# An antibody against a Bradyrhizobium DUF6894 protein

How does an antibody cover an oily surface that is ringed with charge? At this site, strands and helices bring hydrophobic side chains together, with acids and arginines close by. Burying nonpolar surface is generally favorable, but taking water away from a charged group is costly unless a partner replaces it.

Our target is a DUF6894 family protein from Bradyrhizobium, and our binder is an antibody Fv. Every structure and outcome here is a model's prediction, and none is an experimental result.

The target sequence: MTGTNEMLFYIQHPGEVPAEGTDLEGVDFDDVETVLLETADAALAIARDRLEPSTTNVSLEVRSDDGRVGQVTVSVLIERG

The starting design: VH: QVQLVQSGAEVKKPGSSVKVSCKASGGLLILSKFSWVRQAPGQGLEWMGWIDLFERTTNYAQKFQGRVIITADESSNTAYMELNSLKSEDTAVYYCAKEFYPLGRVGYGSHWGYTIIWGQGTMVTVSS VL: DIVLTQTPLSLPVSLGDQASISCRSSQSLQDFFGINRLHWYLQKPGQSPKLLIYKASNRYSGVPDRFSGSGSGTDFTLKISRVEAEDLGVYFCSQDLKKPSETFGAGTKLELK

Numbering is sequential along each chain, not an antibody scheme. Binder residues carry VH or VL, and residues without that prefix belong to the target. Each step applies substitutions to the current lead, the best design so far, and is judged against it.

## The VH loops and the VL edge

Step 1 combines VH I30E, VH R105S and VL F33L, and predicted binding is reduced. In the starting design, VH Ile30 nestles against Ile11, Gln12, His13 and Leu60. VH Arg105 hydrogen-bonds through its backbone to Glu38, and VL Phe33 lies on Arg48 and Leu51. The variant cannot be placed reliably, so its contacts are unknown. A carboxylate beside hydrophobic side chains is a plausible cost.

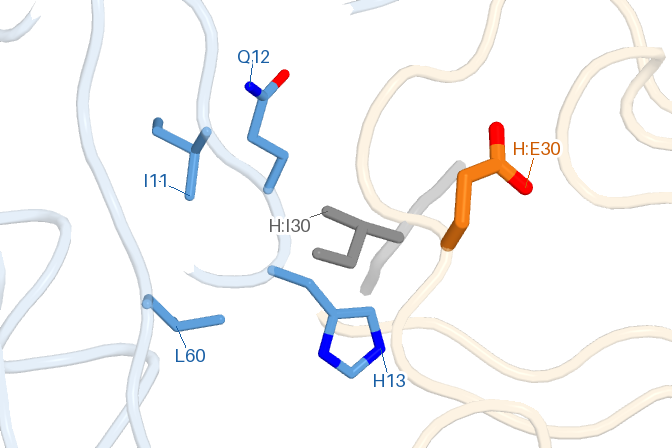
VH I30E beside Ile11, Gln12, His13 and Leu60, with the old side chain gray, the new one orange and target residues blue. These views use one predicted model apiece and draw its polar contacts as dashes; the text counts only contacts that most of the models share.

Step 2, with VH G27H, F54W, L103I and R105Y, is predicted to be harmful. In the current lead, VH Phe54 sits among Ile46, Arg50, Val58 and Leu60, while VH Leu103 covers Ile11, Val27 and Phe29. Again no dependable structure emerges. Both replacements remain hydrophobic, so any trouble at these positions may come from size or branching.

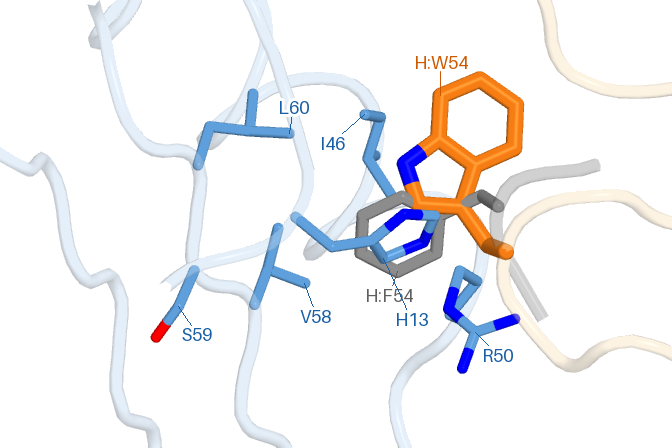
VH F54W near Ile46, Arg50, Val58 and Leu60, with the variant overlaid on the earlier pose.

In step 3 we have VH G27K and VL F33W, which leave predicted binding unchanged. VH Lys27 only grazes Glu25, as the glycine does. VL Trp33 stays on Arg48 and Leu51 and adds a hydrogen bond to the Arg48 backbone. The binder shifts, gaining some packing while VH Phe54 and VH Arg56 lose their hydrogen bonds to His13. Perhaps these effects cancel. We keep the starting design.

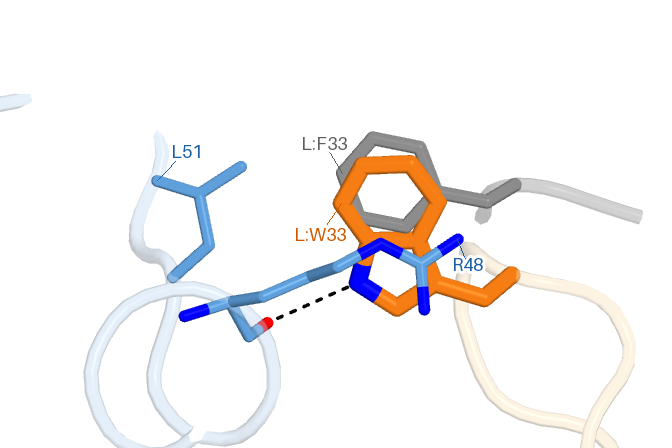
VL F33W beside Arg48 and Leu51.

Step 4 brings VH G26I, I30H, D52W and W112Y, and predicted binding is sharply reduced. Beforehand, the VH Gly26 backbone bonds to Glu25, VH Asp52 just reaches Arg50, and VH Trp112 rests on Asp41, Leu44 and Ala45. Afterward there is no trustworthy pose to read. VH Ile30 again gives way to something more polar, though crowding from the other substitutions could matter as much.

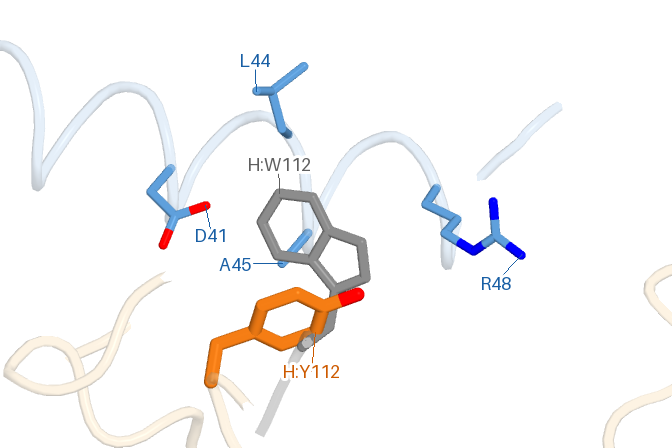
VH W112Y near Asp41, Leu44 and Ala45, with the variant overlaid on the earlier pose.

## CDR-H2 and the rim of the site

Step 5 pairs VH L53G with VL K98Y and is predicted to be helpful. VH position 53 only brushes His13 before and after, and VL position 98 has no lasting contact in either form. Elsewhere, VH Leu28 picks up Glu25 and VH Leu31 picks up Ala42, while some polar links disappear, including the salt bridge from VL Arg37 to Asp49. Glycine may let the loop settle differently, but the direct contacts do not explain the gain. This becomes the current lead.

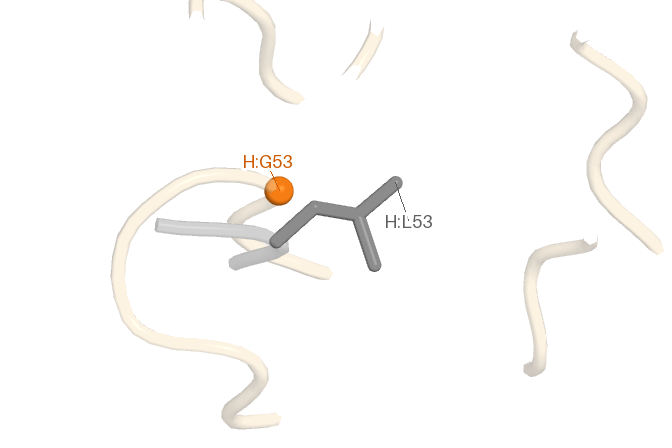
VH L53G, with no target residue near enough to be drawn.

With VH G53S and F54V in step 6, predicted binding is greatly reduced. The backbone hydrogen bond to His13 passes from VH position 54 to VH Ser53. VH Val54 still meets Ile46 and Arg50 but no longer reaches His13, Val58 or Leu60, and VH Glu55 loses its salt bridge to Arg50. Valine is probably too short to span this pocket from helix to strand.

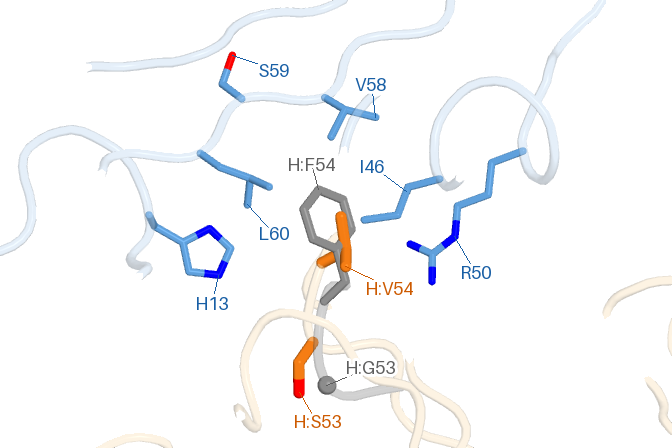
VH F54V and G53S among His13, Ile46, Arg50, Val58 and Leu60.

VH G26Q, VH G107K and VL F33Y make up step 7, which is predicted to be harmful. VH Gln26 remains at the fringe of Glu25, VL Tyr33 keeps the phenylalanine's partners, and VH Lys107 loses the glycine's faint contact with Glu38. Neighboring VH Arg105 and VH Val106 actually gain backbone hydrogen bonds to Glu38, so the contacts offer no clear explanation.

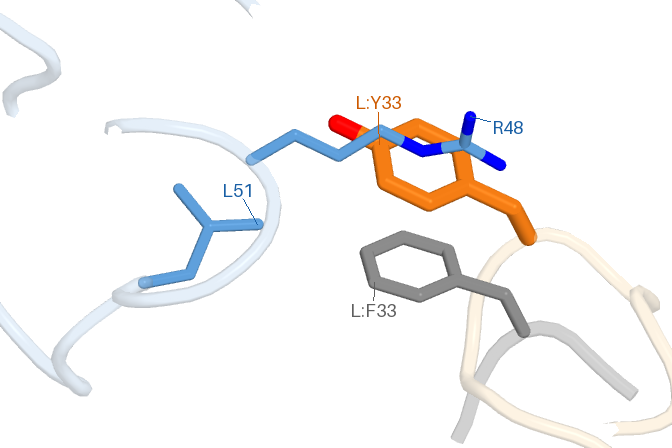
VL F33Y next to Arg48 and Leu51.

## Along the target helix

Step 8 introduces VH R56K, VH Y101N and VL R37S, a set predicted to be very harmful. In the current lead, VH Tyr101 lies over Ala45 and Ile46 and hydrogen-bonds to Asp49. VH Arg56 leans on His13 and pairs with Glu16, while VL Arg37 has no stable partner. The variant's placement is uncertain. Asparagine lacks the ring's broad surface, and lysine lacks arginine's flat guanidinium, so either could contribute.

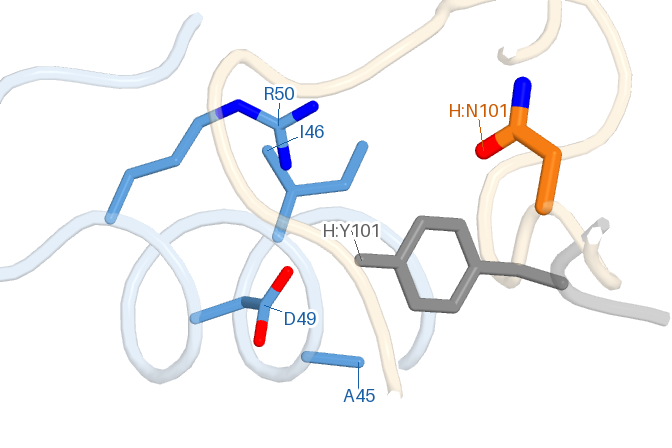
VH Y101N near Ala45, Ile46 and Asp49, with the variant overlaid on the earlier pose.

For step 9, take VH G26N, Y101R and Y108K with VL F33Q: predicted binding is strongly reduced. VH Arg101 keeps Ala45 but gives up Ile46 and the bond to Asp49. VH Lys108 loses the tyrosine's contact with Glu38, and VL Gln33 leaves Arg48 and Leu51. The binder shifts, and new packing of VH Asn26 on Glu25 apparently cannot make up for the missing rings.

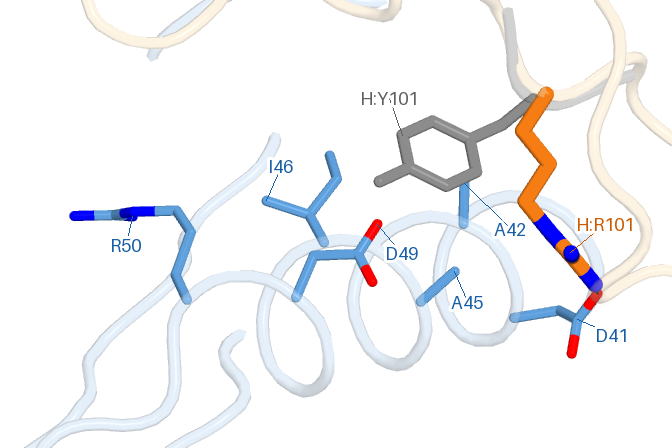
VH Y101R beside Ala45, Ile46 and Asp49.

Step 10 joins VH L28Q and Y101S to VL F33W and is predicted to be severely harmful. Before the change, VH Leu28 contacts Ile11, Glu25 and Val27. After it, the model finds no convincing arrangement. Since VL F33W belongs to a harmless pair in step 3, suspicion falls on the hydrophobic surface removed from VH.

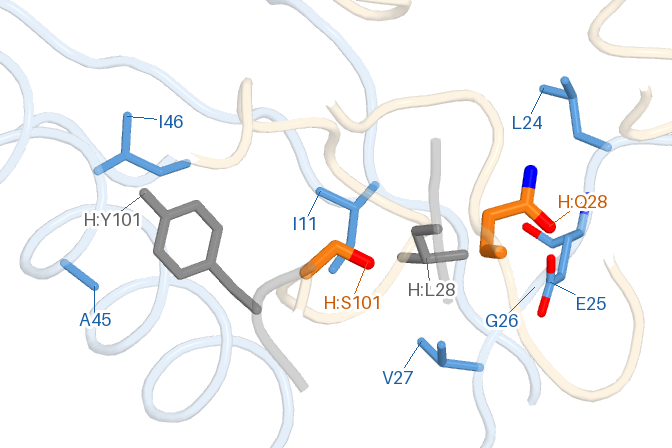
VH L28Q and Y101S near Ile11, Val27, Ala45 and Ile46, with the variant overlaid on the earlier pose.

## The Arg50 pocket and the Leu51 edge

Under step 11's VH F54I, VH G107S, VL F33L and VL R37Y, predicted binding is reduced. Like valine, VH Ile54 holds Ile46 and Arg50 but loses His13, Val58 and Leu60. VL Leu33 retains only Arg48, and VL Tyr37 skims Arg48 and Asp49. Hydrogen bonds appear, including from VH Ser107 to Glu38, yet they seem a poor exchange for a filled pocket.

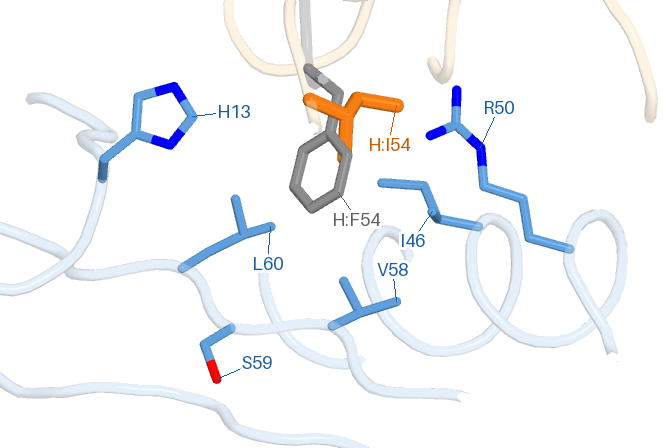
VH F54I among His13, Ile46, Arg50, Val58 and Leu60.

Step 12 combines VH Y108E, VH W112G and VL F33L, and predicted binding is improved. VH Glu108 gives up the tyrosine's packing on Glu38. VH Trp112, by now only just touching Ala45, becomes a glycine with no stable contact. VL Leu33 keeps Leu51 but not Arg48. These losses do not explain the gain, though they suggest that these rings are dispensable. All three substitutions enter the current lead.

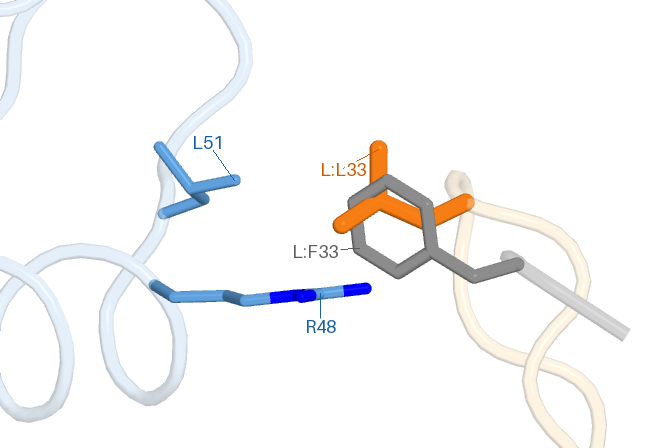
VL F33L beside Arg48 and Leu51.

## CDR-H3 and the surface around Glu38

Step 13, VH I30M, Y101P and L103M, is predicted to be harmful. VH Met30 loses Ile11, and VH Met103 trades Val27 for Thr39. VH Pro101 drops the tyrosine's contacts with Ala45 and Ile46, and VL Lys55 ends up near the like-charged Arg48. Uncovering the helix is a likely cost, although we cannot separate it from the methionines.

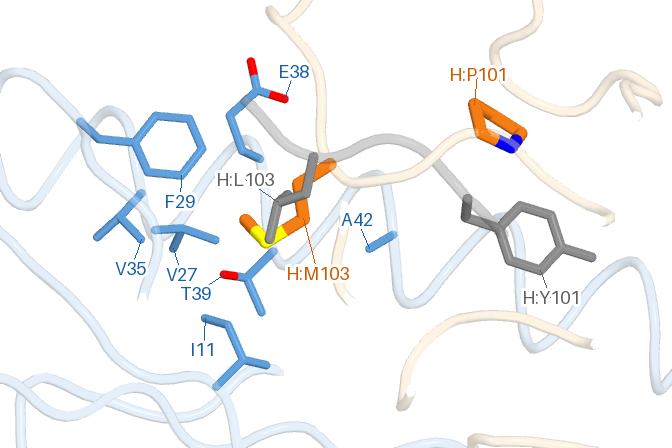
VH L103M and Y101P with Ile11, Val27, Phe29, Glu38 and Thr39.

VH K33R and R105S arrive with VL L97S and P100T in step 14, and together they are predicted to be helpful. VH Lys33 sits near the positive Arg50, whereas VH Arg33 makes no steady contact, which may relieve repulsion. VH Ser105 bonds through its backbone to Glu38, a link the arginine lacks in the preceding lead. Neither VL position engages the target before or after, but VL Ile35 now meets Arg48, VL Tyr98 meets Asp49, and VH Val106 meets Glu38. Credit belongs to the whole set, which we carry forward.

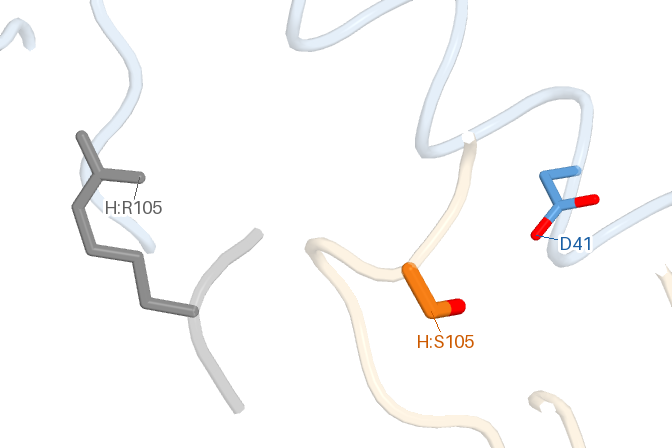
VH R105S near Asp41, with the old binder overlaid on the new pose.

## Around His13, Asp49 and Arg50

Step 15 makes VH R56A and Y101K, and predicted binding is much reduced. Alanine removes VH Arg56's packing and hydrogen bond with His13, along with its salt bridge to Glu16. VH Lys101 touches Ala45 but loses Ile46 and Asp49. Notice that neither lysine here nor arginine earlier forms a salt bridge with Asp49: an opposite charge nearby does not guarantee a pair.

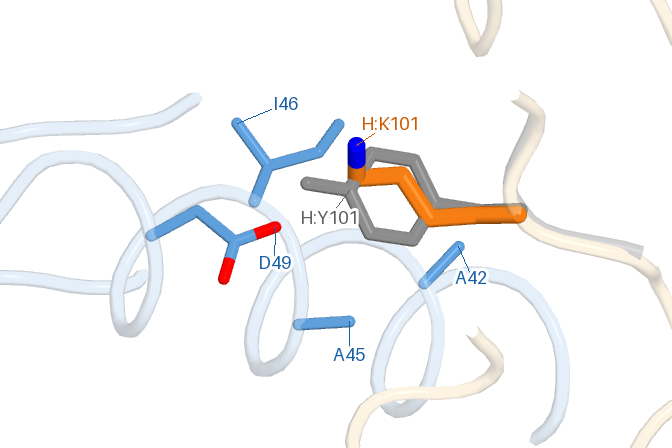
VH Y101K beside Ala45, Ile46 and Asp49.

Step 16, with VH F54E, R56Q and V106Y, is predicted to be highly harmful. VH Glu54 gains a salt bridge to Arg50 and rests on His13, but abandons Ile46, Val58 and Leu60. VH Gln56 holds neither His13 nor Glu16. VH Tyr106 adds Leu37 and a backbone bond to Glu38, while CDR-H1 loses some hydrophobic packing. The new contacts apparently cannot repay these losses.

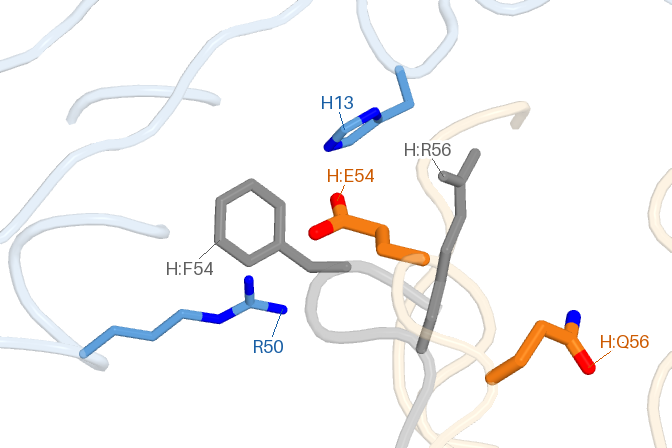
VH F54E and R56Q near His13 and Arg50, with the old binder overlaid on the new pose.

## The whole interface

The best design is the one from step 14, with predicted binding greatly improved over the start and a confidently modelled interface. It carries VH K33R, L53G, R105S, Y108E and W112G, plus VL F33L, L97S, K98Y and P100T.

Its sequence: VH: QVQLVQSGAEVKKPGSSVKVSCKASGGLLILSRFSWVRQAPGQGLEWMGWIDGFERTTNYAQKFQGRVIITADESSNTAYMELNSLKSEDTAVYYCAKEFYPLGSVGEGSHGGYTIIWGQGTMVTVSS VL: DIVLTQTPLSLPVSLGDQASISCRSSQSLQDFLGINRLHWYLQKPGQSPKLLIYKASNRYSGVPDRFSGSGSGTDFTLKISRVEAEDLGVYFCSQDSYKTSETFGAGTKLELK

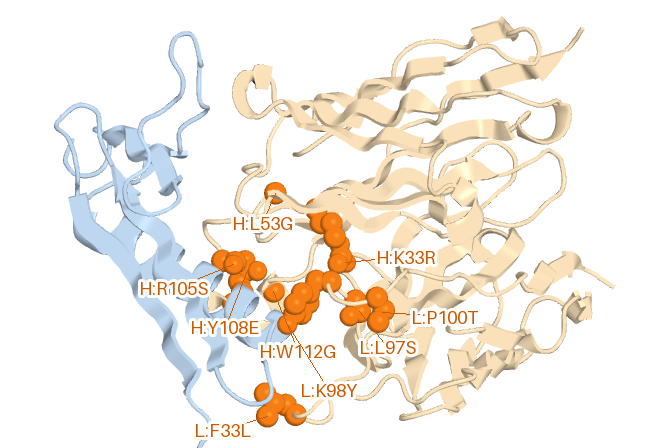
The final complex, with the target pale blue, the binder pale orange and side chains that differ from the start as orange spheres.

So what does this target want? Every step changes several residues, so preferences at single positions are inferences.

The predictions favor a closely fitted hydrophobic center. That means phenylalanine at VH 54, reaching from Ile46 to Val58 and Leu60, and tyrosine at VH 101, covering Ala45 and Ile46 with a hydrogen bond available for Asp49. Aliphatic VH Leu28, VH Ile30 and VH Leu103 complete it around Ile11.

Around that center, they favor well-placed polar partners. VH Arg56 serves both His13 and Glu16, and the CDR-H3 backbone bonds to Glu38. In the final model, VH Asp52 and VH Glu55 pair with Arg50, while VL charges answer Arg48, Asp49 and Glu52. There is more freedom at VL 33, VH 108 and VH 112, where rings appear unnecessary.

The predictions argue against polar replacements in the aliphatic patch, a smaller, bulkier or charged residue at VH 54, a nonaromatic one at VH 101, and giving up the arginine at VH 56. Above all, they disfavor trading central packing for an extra hydrogen bond or salt bridge.